# Designing a nanobody against an anti-sigma factor antagonist

How does a binder grip a site where a strand lies beside a helix? An exposed strand offers backbone hydrogen bonds, while this helix mixes small nonpolar side chains with polar and charged ones that must trade water for a suitable partner. The target is an anti-sigma factor antagonist from Nitrospira sp., and the binder is a nanobody.

Target sequence: MVIETIDQGNGTIVLSFNGRCDFKARHAYQVALDQAFQKNPKLVIMDFAHVSYIDSAGLGLISLSHKKFSEKAMRLVIAAPSDPVKQILNLANMGKHVPICDSIAAAGQTAIPPR

Starting nanobody: QVQLVESGGGLVQAGDSLRLSCAASGRTSSLGSMAWFRQAPGKEREFVAAIALDVEVRYYADSVRGRFTISKDNAKNTVNLRMNSLKSEDTAIYYCAAIRRGKDLFSPRPSDYDYWGQGTQVTVSS

Predicted starting complex, target first:
């Protein structure tokens, strides 16, 4: 898992994920999310356009991030997942907690999720 | 007790590519991340890109997204910056910088960095 971060300078941080979102991704995921969180953003967009796979470990990582961000009223959104990854996210009902959008642009338009 | 030495700067034409390298020596196991900054004449030193040394996490300034790639070779304690599609506004002195472990790994502020190289000049002619 390679994670690339763009701080847009307007309270939005984009995290671009490349590879598999599984147990082996946990350290890179934790570093990227912790560094983004410490900047007190209004919105973090998790760009999933290049995520090839997600399993229960990856879902668990996202769920923990959701809990942490929601406690601080920070928005966390998933953008542009592939159809196979989107199906897994939908089966896990992830969109109920972390909004799932078709693009980074659409993710920038999302409402703040309820606490 | 960390020394950083940049290399690979030079004069190139707009549209060309260039690769900068930064070699770290000394107590390199104390480092958590390495970064590139640049300073154009009459401007303040500006963050370009950073990479964590223990994980595959990279940071880019929005101005270089998609054109510049930061990478590392941990066996050689080097960090590279590949600069594609160079523009005249990329002309600057490029500095390598590093942050020690246990601190925030990525910052746009030069004052947060513990170690600095001497810089390498990149000049892009149109």
């Amino acid at each position: 898992m390679v994670i690339e971060t763009i701080d847009q300078g307007n309270g939005t941080i984009v995290l671009s994920f490349n590879g598999r979102c599984d147990f082996k991704a946990r350290h890179a995921y934790q570093v990227a999310l912790d560094q983004a969180f410490q900047k007190n953003p209004k919105l973090v967009i998790m760009d999933f356009a290049h995520v090839s796979y997600i399993d229960s470990a990856g879902l668990g990582l996202i769920s923990l991030s959701h809990k942490k961000f929601s406690e601080k009223a920070m928005r966390l959104v998933i953008a542009a997942p592939s159809d196979p990854v989107k199906q897994i996210l939908n089966l896990a009902n992830m969109g109920k907690h972390v909004p799932i959008c078709d693009s980074i642009a659409a993710a920038g338009q999302t409402a703040i999720p309820p606490r | 007790q960390v020394q950083l030495v940049e290399s690979g700067g030079g004069l190139v034409q707009a549209g060309d590519s260039l690769r900068l390298s930064c070699a770290a020596s000394g107590r390199t196991s104390s480092l958590g991340s390495m970064a590139w900054f640049r300073q154009a004449p009459g401007k303040e030193r500006e963050f370009v890109a950073a990479i964590a040394l223990d994980v595959e996490v990279r940071y880019y300034a929005d101005s270089v997204r998609g054109r510049f790639t930061i990478s590392k070779d941990n066996a050689k304690n080097t960090v590279n910056l590949r600069m594609n599609s160079l523009k005249s506004e990329d002309t600057a002195i490029y500095y390598c910088a590093a942050i020690r472990r246990g601190k925030d790994l990525f910052s746009p502020r030069p004052s947060d960095y513990d170690y600095w190289g001497q810089g390498t000049q990149v000049t892009v002619s149109s």

Every structure and outcome here is computed, not measured in an experiment. Numbering runs sequentially along each chain and follows no antibody scheme. Each round mutates the running best, initially the starting nanobody, and is judged against it.

## Round 1: L to D at position 105

Q: The backbone of binder L105, in CDR3, hydrogen-bonds to target Q35. What happens with aspartate here?

A: Predicted affinity decreases, and leucine stays. The nanobody adopts a different pose, with D105 hydrogen-bonding to target Y53 and S56 but lying near the like-charged target D55. A charge here may suit the original site poorly.

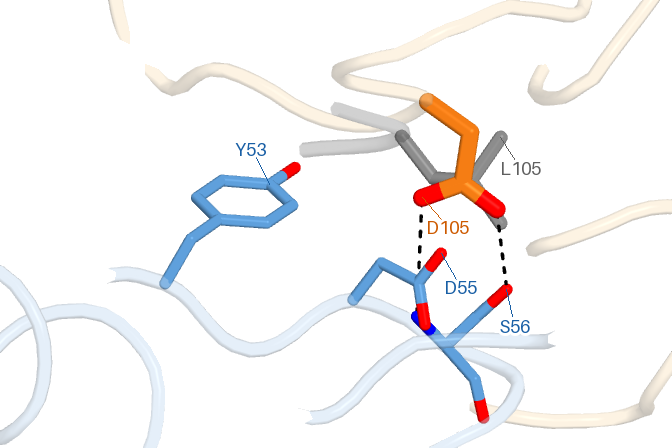
L to D at position 105 near target Y53, D55 and S56, with the old binder laid onto the new pose, the old side chain gray, the new one orange and target residues blue. Dashes in these pictures mark polar contacts in a single prediction; the description keeps to bonds found in a majority of the models.

## Round 2: L to F at position 105

Q: What if the same leucine, bonded through its backbone to target Q35, becomes phenylalanine?

A: The mutation is predicted to weaken binding greatly and is dropped. No reliable pose emerges, so contacts cannot explain the result, though the ring may be too bulky.

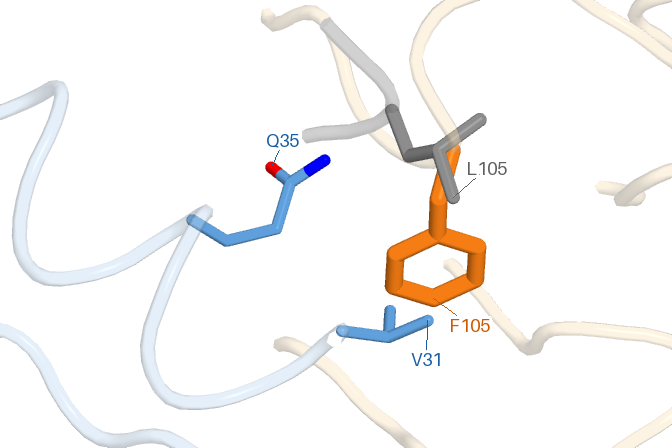
L to F at position 105, with target V31 and Q35.

## Round 3: P to K at position 108

Q: Binder P108, in CDR3, only grazes target K39. How does lysine fare in its place?

A: Predicted affinity increases sharply, and K108 joins the running best. It forms a salt bridge with target D7, while binder L105 now rests against target Q35. The long, positive side chain probably helps by reaching a charge that proline cannot pair with.

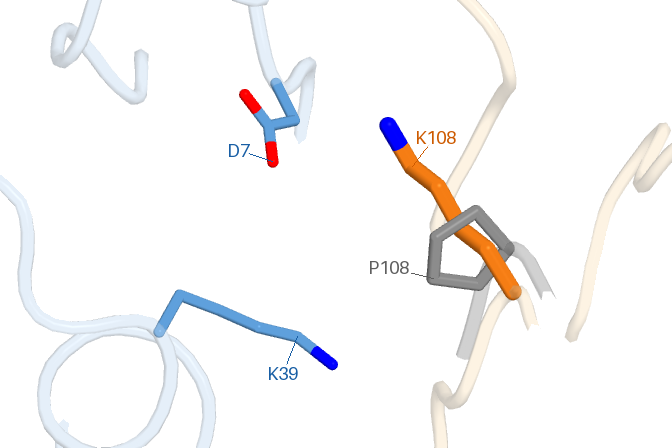
P to K at position 108, with target D7 and K39.

## Round 4: S to V at position 107

Q: Binder S107 makes only glancing contact with target K39. What does valine do?

A: It underperforms in silico, so serine remains. V107 touches target K39 just as lightly, leaving the loss unexplained by contacts. The loop may prefer a small, neutral, polar residue here.

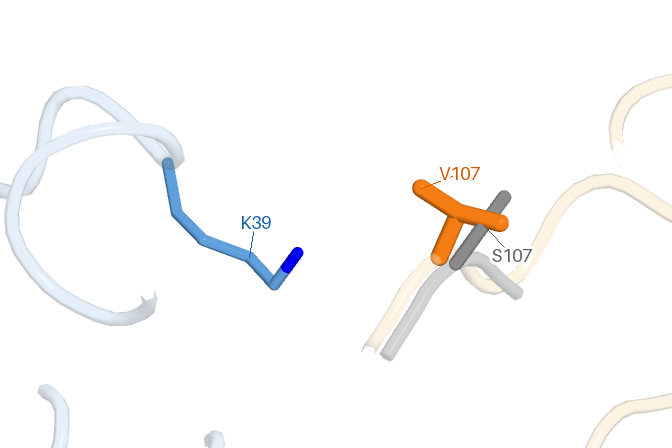
S to V at position 107, with target K39.

## Round 5: D to E at position 104

Q: Binder D104 forms a salt bridge with target K39. What follows from glutamate, which carries the same charge one carbon farther out?

A: It is predicted to destabilize the complex severely and is discarded. The salt bridge survives, but neighboring binder L105 loses its hydrogen bond and packing with target Q35. Accommodating the longer acid probably shifts the loop.

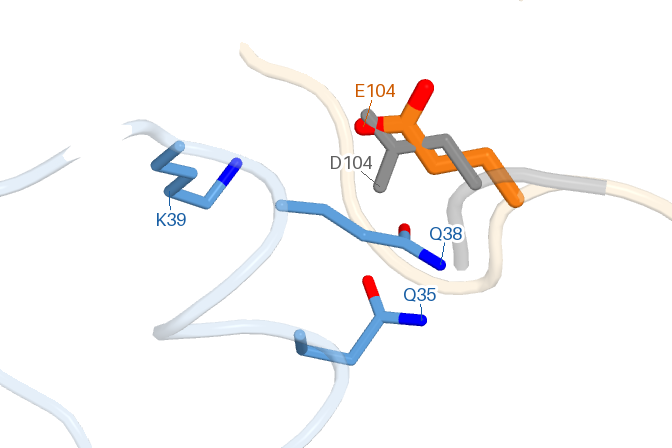
D to E at position 104, with target Q35, Q38 and K39.

## Round 6: E to D at position 56

Q: Binder E56, in CDR2, lies against target V2 and pairs backbone to backbone with target I3. How does the shorter aspartate compare?

A: It is predicted to strengthen binding and is carried forward. D56 keeps those contacts. Binder R58 gains packing with target V2 and a backbone hydrogen bond to target T5, and binder Y60 gains a hydrogen bond to target E4. The shorter side chain may let its neighbors settle against the strand.

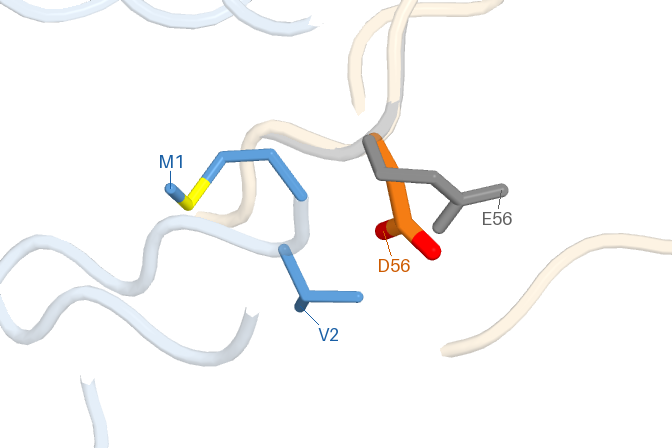
E to D at position 56, with target M1 and V2.

## Round 7: Y to V at position 59 and L to Q at position 105

Q: Binder Y59 rests on target T5, D7 and K39, while binder L105 packs against and hydrogen-bonds to target Q35. What if they become valine and glutamine, respectively?

A: The pair is predicted to be very damaging, and neither is kept. V59 reaches only target T5, and Q105 has no lasting contact. Binder F106 picks up target V31 but loses its backbone bond to target K39, and binder R58 loses its recently gained bond to target T5. Lost packing at either mutated position could be responsible.

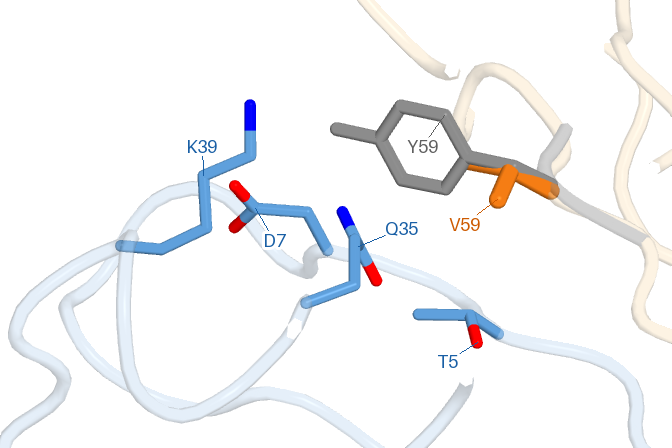
Y to V at position 59, with target T5, D7, Q35 and K39.

## Round 8: D to L at position 56

Q: Binder D56 touches the nonpolar target V2 and pairs with the backbone of target I3. What does a nonpolar leucine bring?

A: Predicted affinity decreases steeply, so aspartate stays. L56 retains the local contacts, but those that binder R58 and Y60 gained in round 6 vanish. Since glutamate also lacks them, a short, polar side chain seems to support the neighbors best.

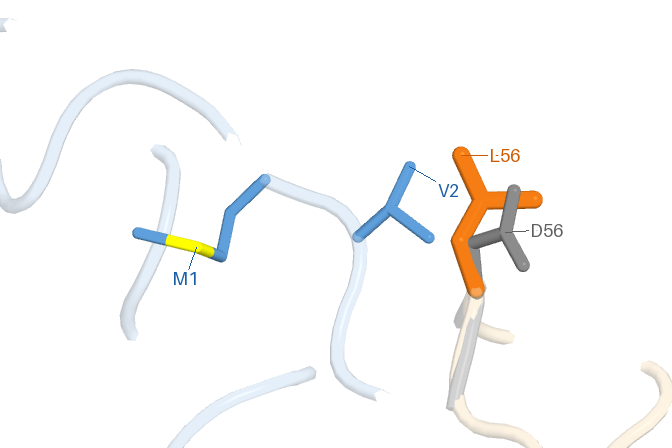
D to L at position 56, with target M1 and V2.

## Round 9: K to Q at position 103

Q: Binder K103 hydrogen-bonds through its backbone to target Q35 and Q38. What is the effect of uncharged glutamine?

A: The mutation is predicted to be tolerated, with little change, and the running best keeps lysine. Q103 makes the same backbone bonds, suggesting that they do not require a positive side chain.

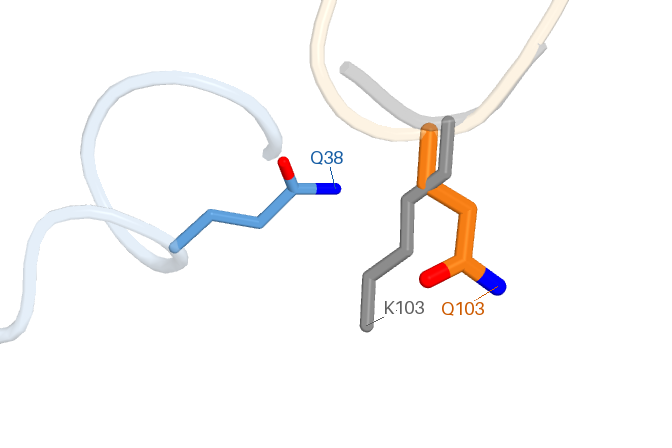
K to Q at position 103, with target Q38.

## Round 10: F to W at position 106

Q: Binder F106 leans on target Q35, and its backbone bonds to target Q35 and K39. How does the larger tryptophan fare?

A: Predicted affinity is about the same, and phenylalanine stays. W106 leaves target Q35 to pack against target D7 and K39, keeping the bond to K39. Binder Y59 shifts its packing from target D7 to Q35, while binder R58 loses its salt bridge with target E4 and a bond to target T5. Gains and losses may roughly cancel.

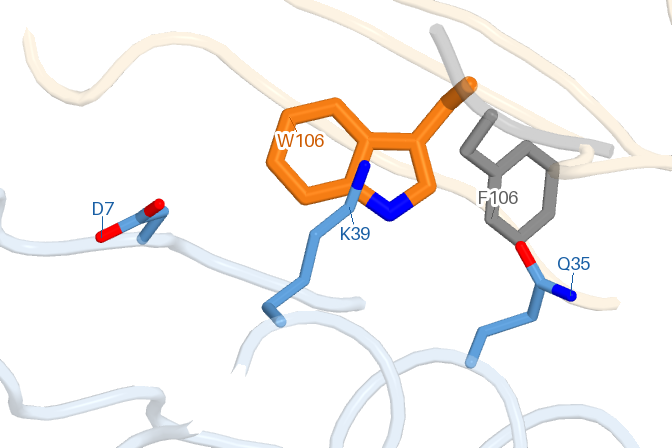
F to W at position 106, with target D7, Q35 and K39.

## Round 11: K to R at position 103 and L to I at position 105

Q: The backbone of binder K103 bonds to target Q35 and Q38, and binder L105 both bonds to and packs against target Q35. What do arginine and isoleucine do together?

A: The pair outperforms the running best in silico, and both are carried forward. R103 and I105 make the same contacts as their predecessors, so contacts do not explain the gain. A subtly better loop fit is possible, but neither mutation can be credited alone.

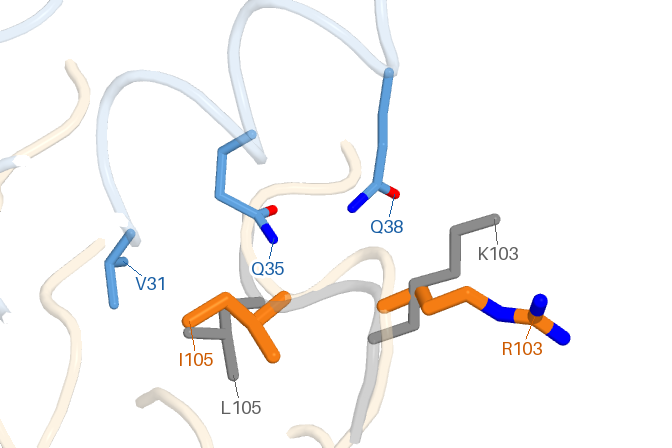
K to R at position 103 and L to I at position 105, with target V31, Q35 and Q38.

## Round 12: I to L at position 105 and F to W at position 106

Q: Binder I105 and F106 both pack against and bond to target Q35, and F106 also bonds to target K39. What if leucine returns alongside tryptophan?

A: The combination is predicted to weaken binding and is set aside. L105 keeps isoleucine's contacts, while W106 again moves from target Q35 toward D7 and K39. Binder Y59 gains packing with target Q35 but loses a hydrogen bond to target D7, and binder R58 suffers the same losses as in round 10. The resemblance suggests that tryptophan drives the rearrangement, although this round cannot apportion the cost.

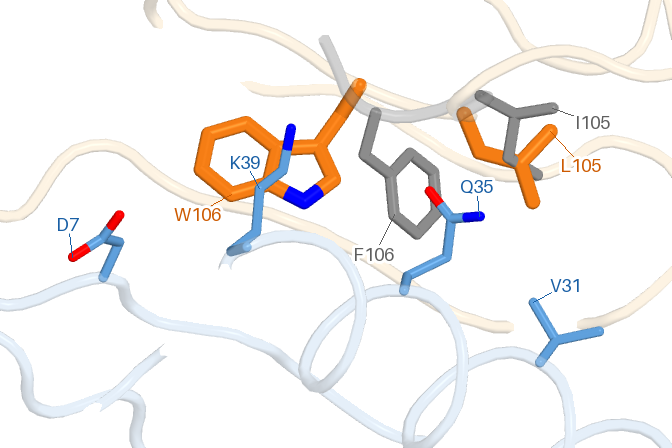
I to L at position 105 and F to W at position 106, with target D7, V31, Q35 and K39.

## Round 13: F to W at position 106

Q: Binder F106 still contacts target Q35 and K39. What does tryptophan alone do, now that binder R103 and I105 are present?

A: It is predicted to destabilize the complex greatly, so F106 remains. W106 holds only target K39. Binder K108 gains packing with target D7, but binder Y59 loses its hold on that residue, and binder R58 loses a bond to target T5. The mutation is neutral in round 10, so its effect apparently depends on the surrounding loop.

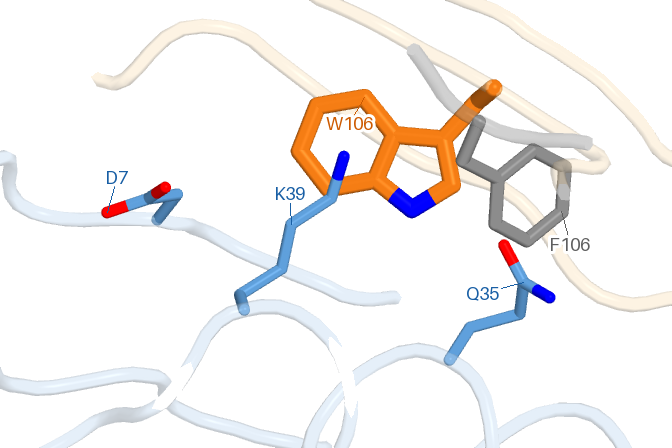
F to W at position 106, with target D7, Q35 and K39.

## Round 14: Y to F at position 59

Q: Binder Y59 lies against target T5 and D7 and hydrogen-bonds to the latter. What happens with phenylalanine, which lacks the hydroxyl?

A: Predicted binding is essentially unchanged, and tyrosine stays. F59 loses the hydrogen bond but packs against target T5, D7 and K39. The ring seems to matter more than its hydroxyl.

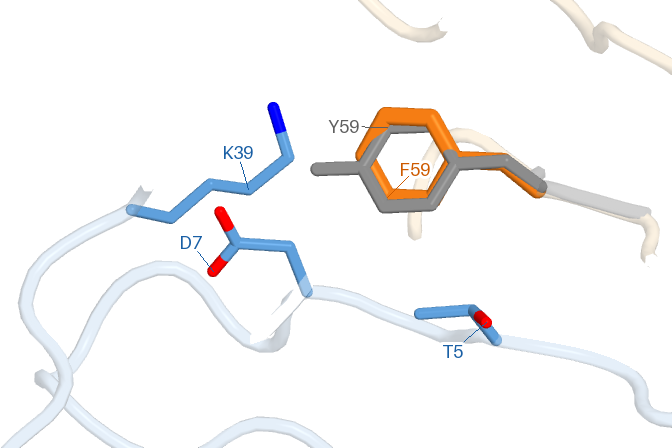
Y to F at position 59, with target T5, D7 and K39.

## Round 15: R to K at position 58

Q: Binder R58 pairs with the backbone of target I3 and T5, packs against target V2 and E4, and forms a salt bridge with that glutamate. How does lysine compare?

A: It underperforms by a wide margin in silico and is dropped. K58 keeps the pairing and salt bridge but no longer touches target V2. Binder Y60 trades its hydrogen bond to target E4 for backbone pairing with target D7, binder D62 meets target Q8, and binder R103 loses its bonds to target Q35 and Q38. Arginine's broad, flat tip may help seat the whole nanobody.

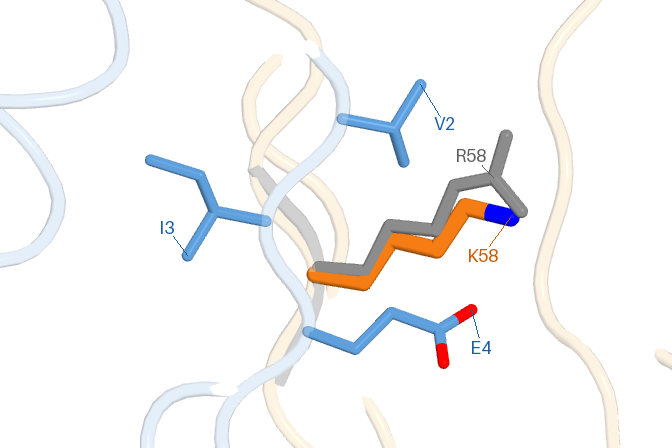
R to K at position 58, with target V2, I3 and E4.

## Round 16: S to D at position 107

Q: Binder S107 brushes the positive target K39. What does a negative aspartate do here?

A: Predicted affinity decreases sharply, and serine is retained. D107 forms no salt bridge or other persistent target contact. The contacts explain little, but as with valine, the loop itself may accommodate serine better.

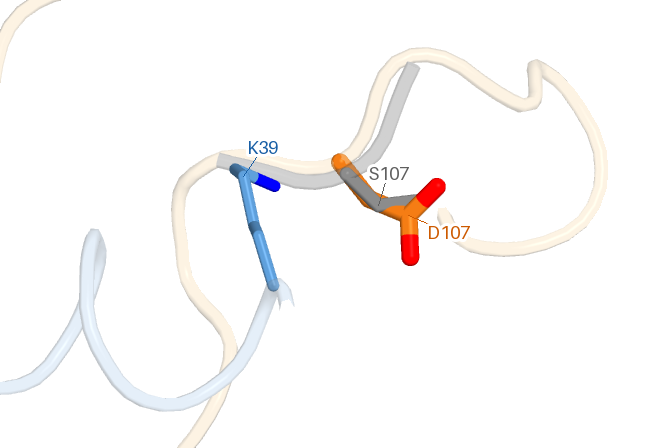
S to D at position 107, with target K39.

## The final design

The overall best comes from round 11 and is predicted to bind far more strongly than the start. It carries E to D at position 56, K to R at position 103, L to I at position 105 and P to K at position 108.

Final nanobody: QVQLVESGGGLVQAGDSLRLSCAASGRTSSLGSMAWFRQAPGKEREFVAAIALDVDVRYYADSVRGRFTISKDNAKNTVNLRMNSLKSEDTAIYYCAAIRRGRDIFSKRPSDYDYWGQGTQVTVSS

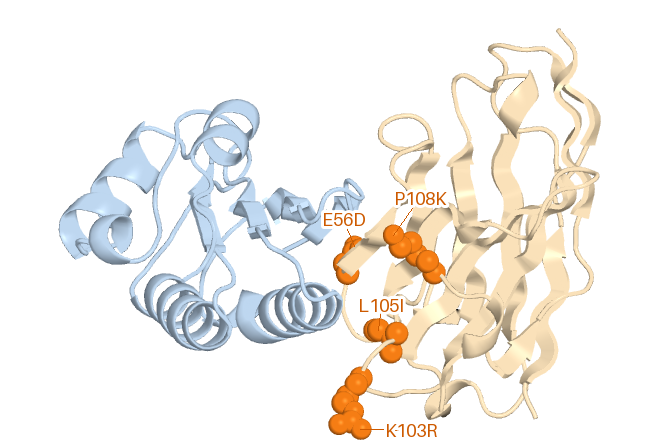
The whole final complex, with the target pale blue, the binder pale orange and side chains that differ from the start as orange spheres.

## What this target wants from a binder

The predictions favor a binder that engages strand and helix together. Along the target strand, binder D56, R58 and Y60 supply backbone pairing. The preferred side chains are a short acid at 56, arginine at 58 facing target E4, and an aromatic ring at 59. Binder V55 and V57, never varied, cover the helix around target A28 and V31.

In CDR3, the backbones of binder residues 103, 105 and 106 bond to the helix at target Q35, Q38 and K39. The predictions favor aspartate at 104 opposite target K39 and lysine at 108 opposite target D7, with a branched aliphatic residue at 105, phenylalanine at 106 and serine at 107. Position 103 appears more permissive.

They disfavor leucine at 56, aspartate or phenylalanine at 105, valine or aspartate at 107, and tryptophan at 106 in the final loop. Even mutations that preserve charge, such as lysine at 58 or glutamate at 104, can keep a modelled salt bridge while costing contacts elsewhere.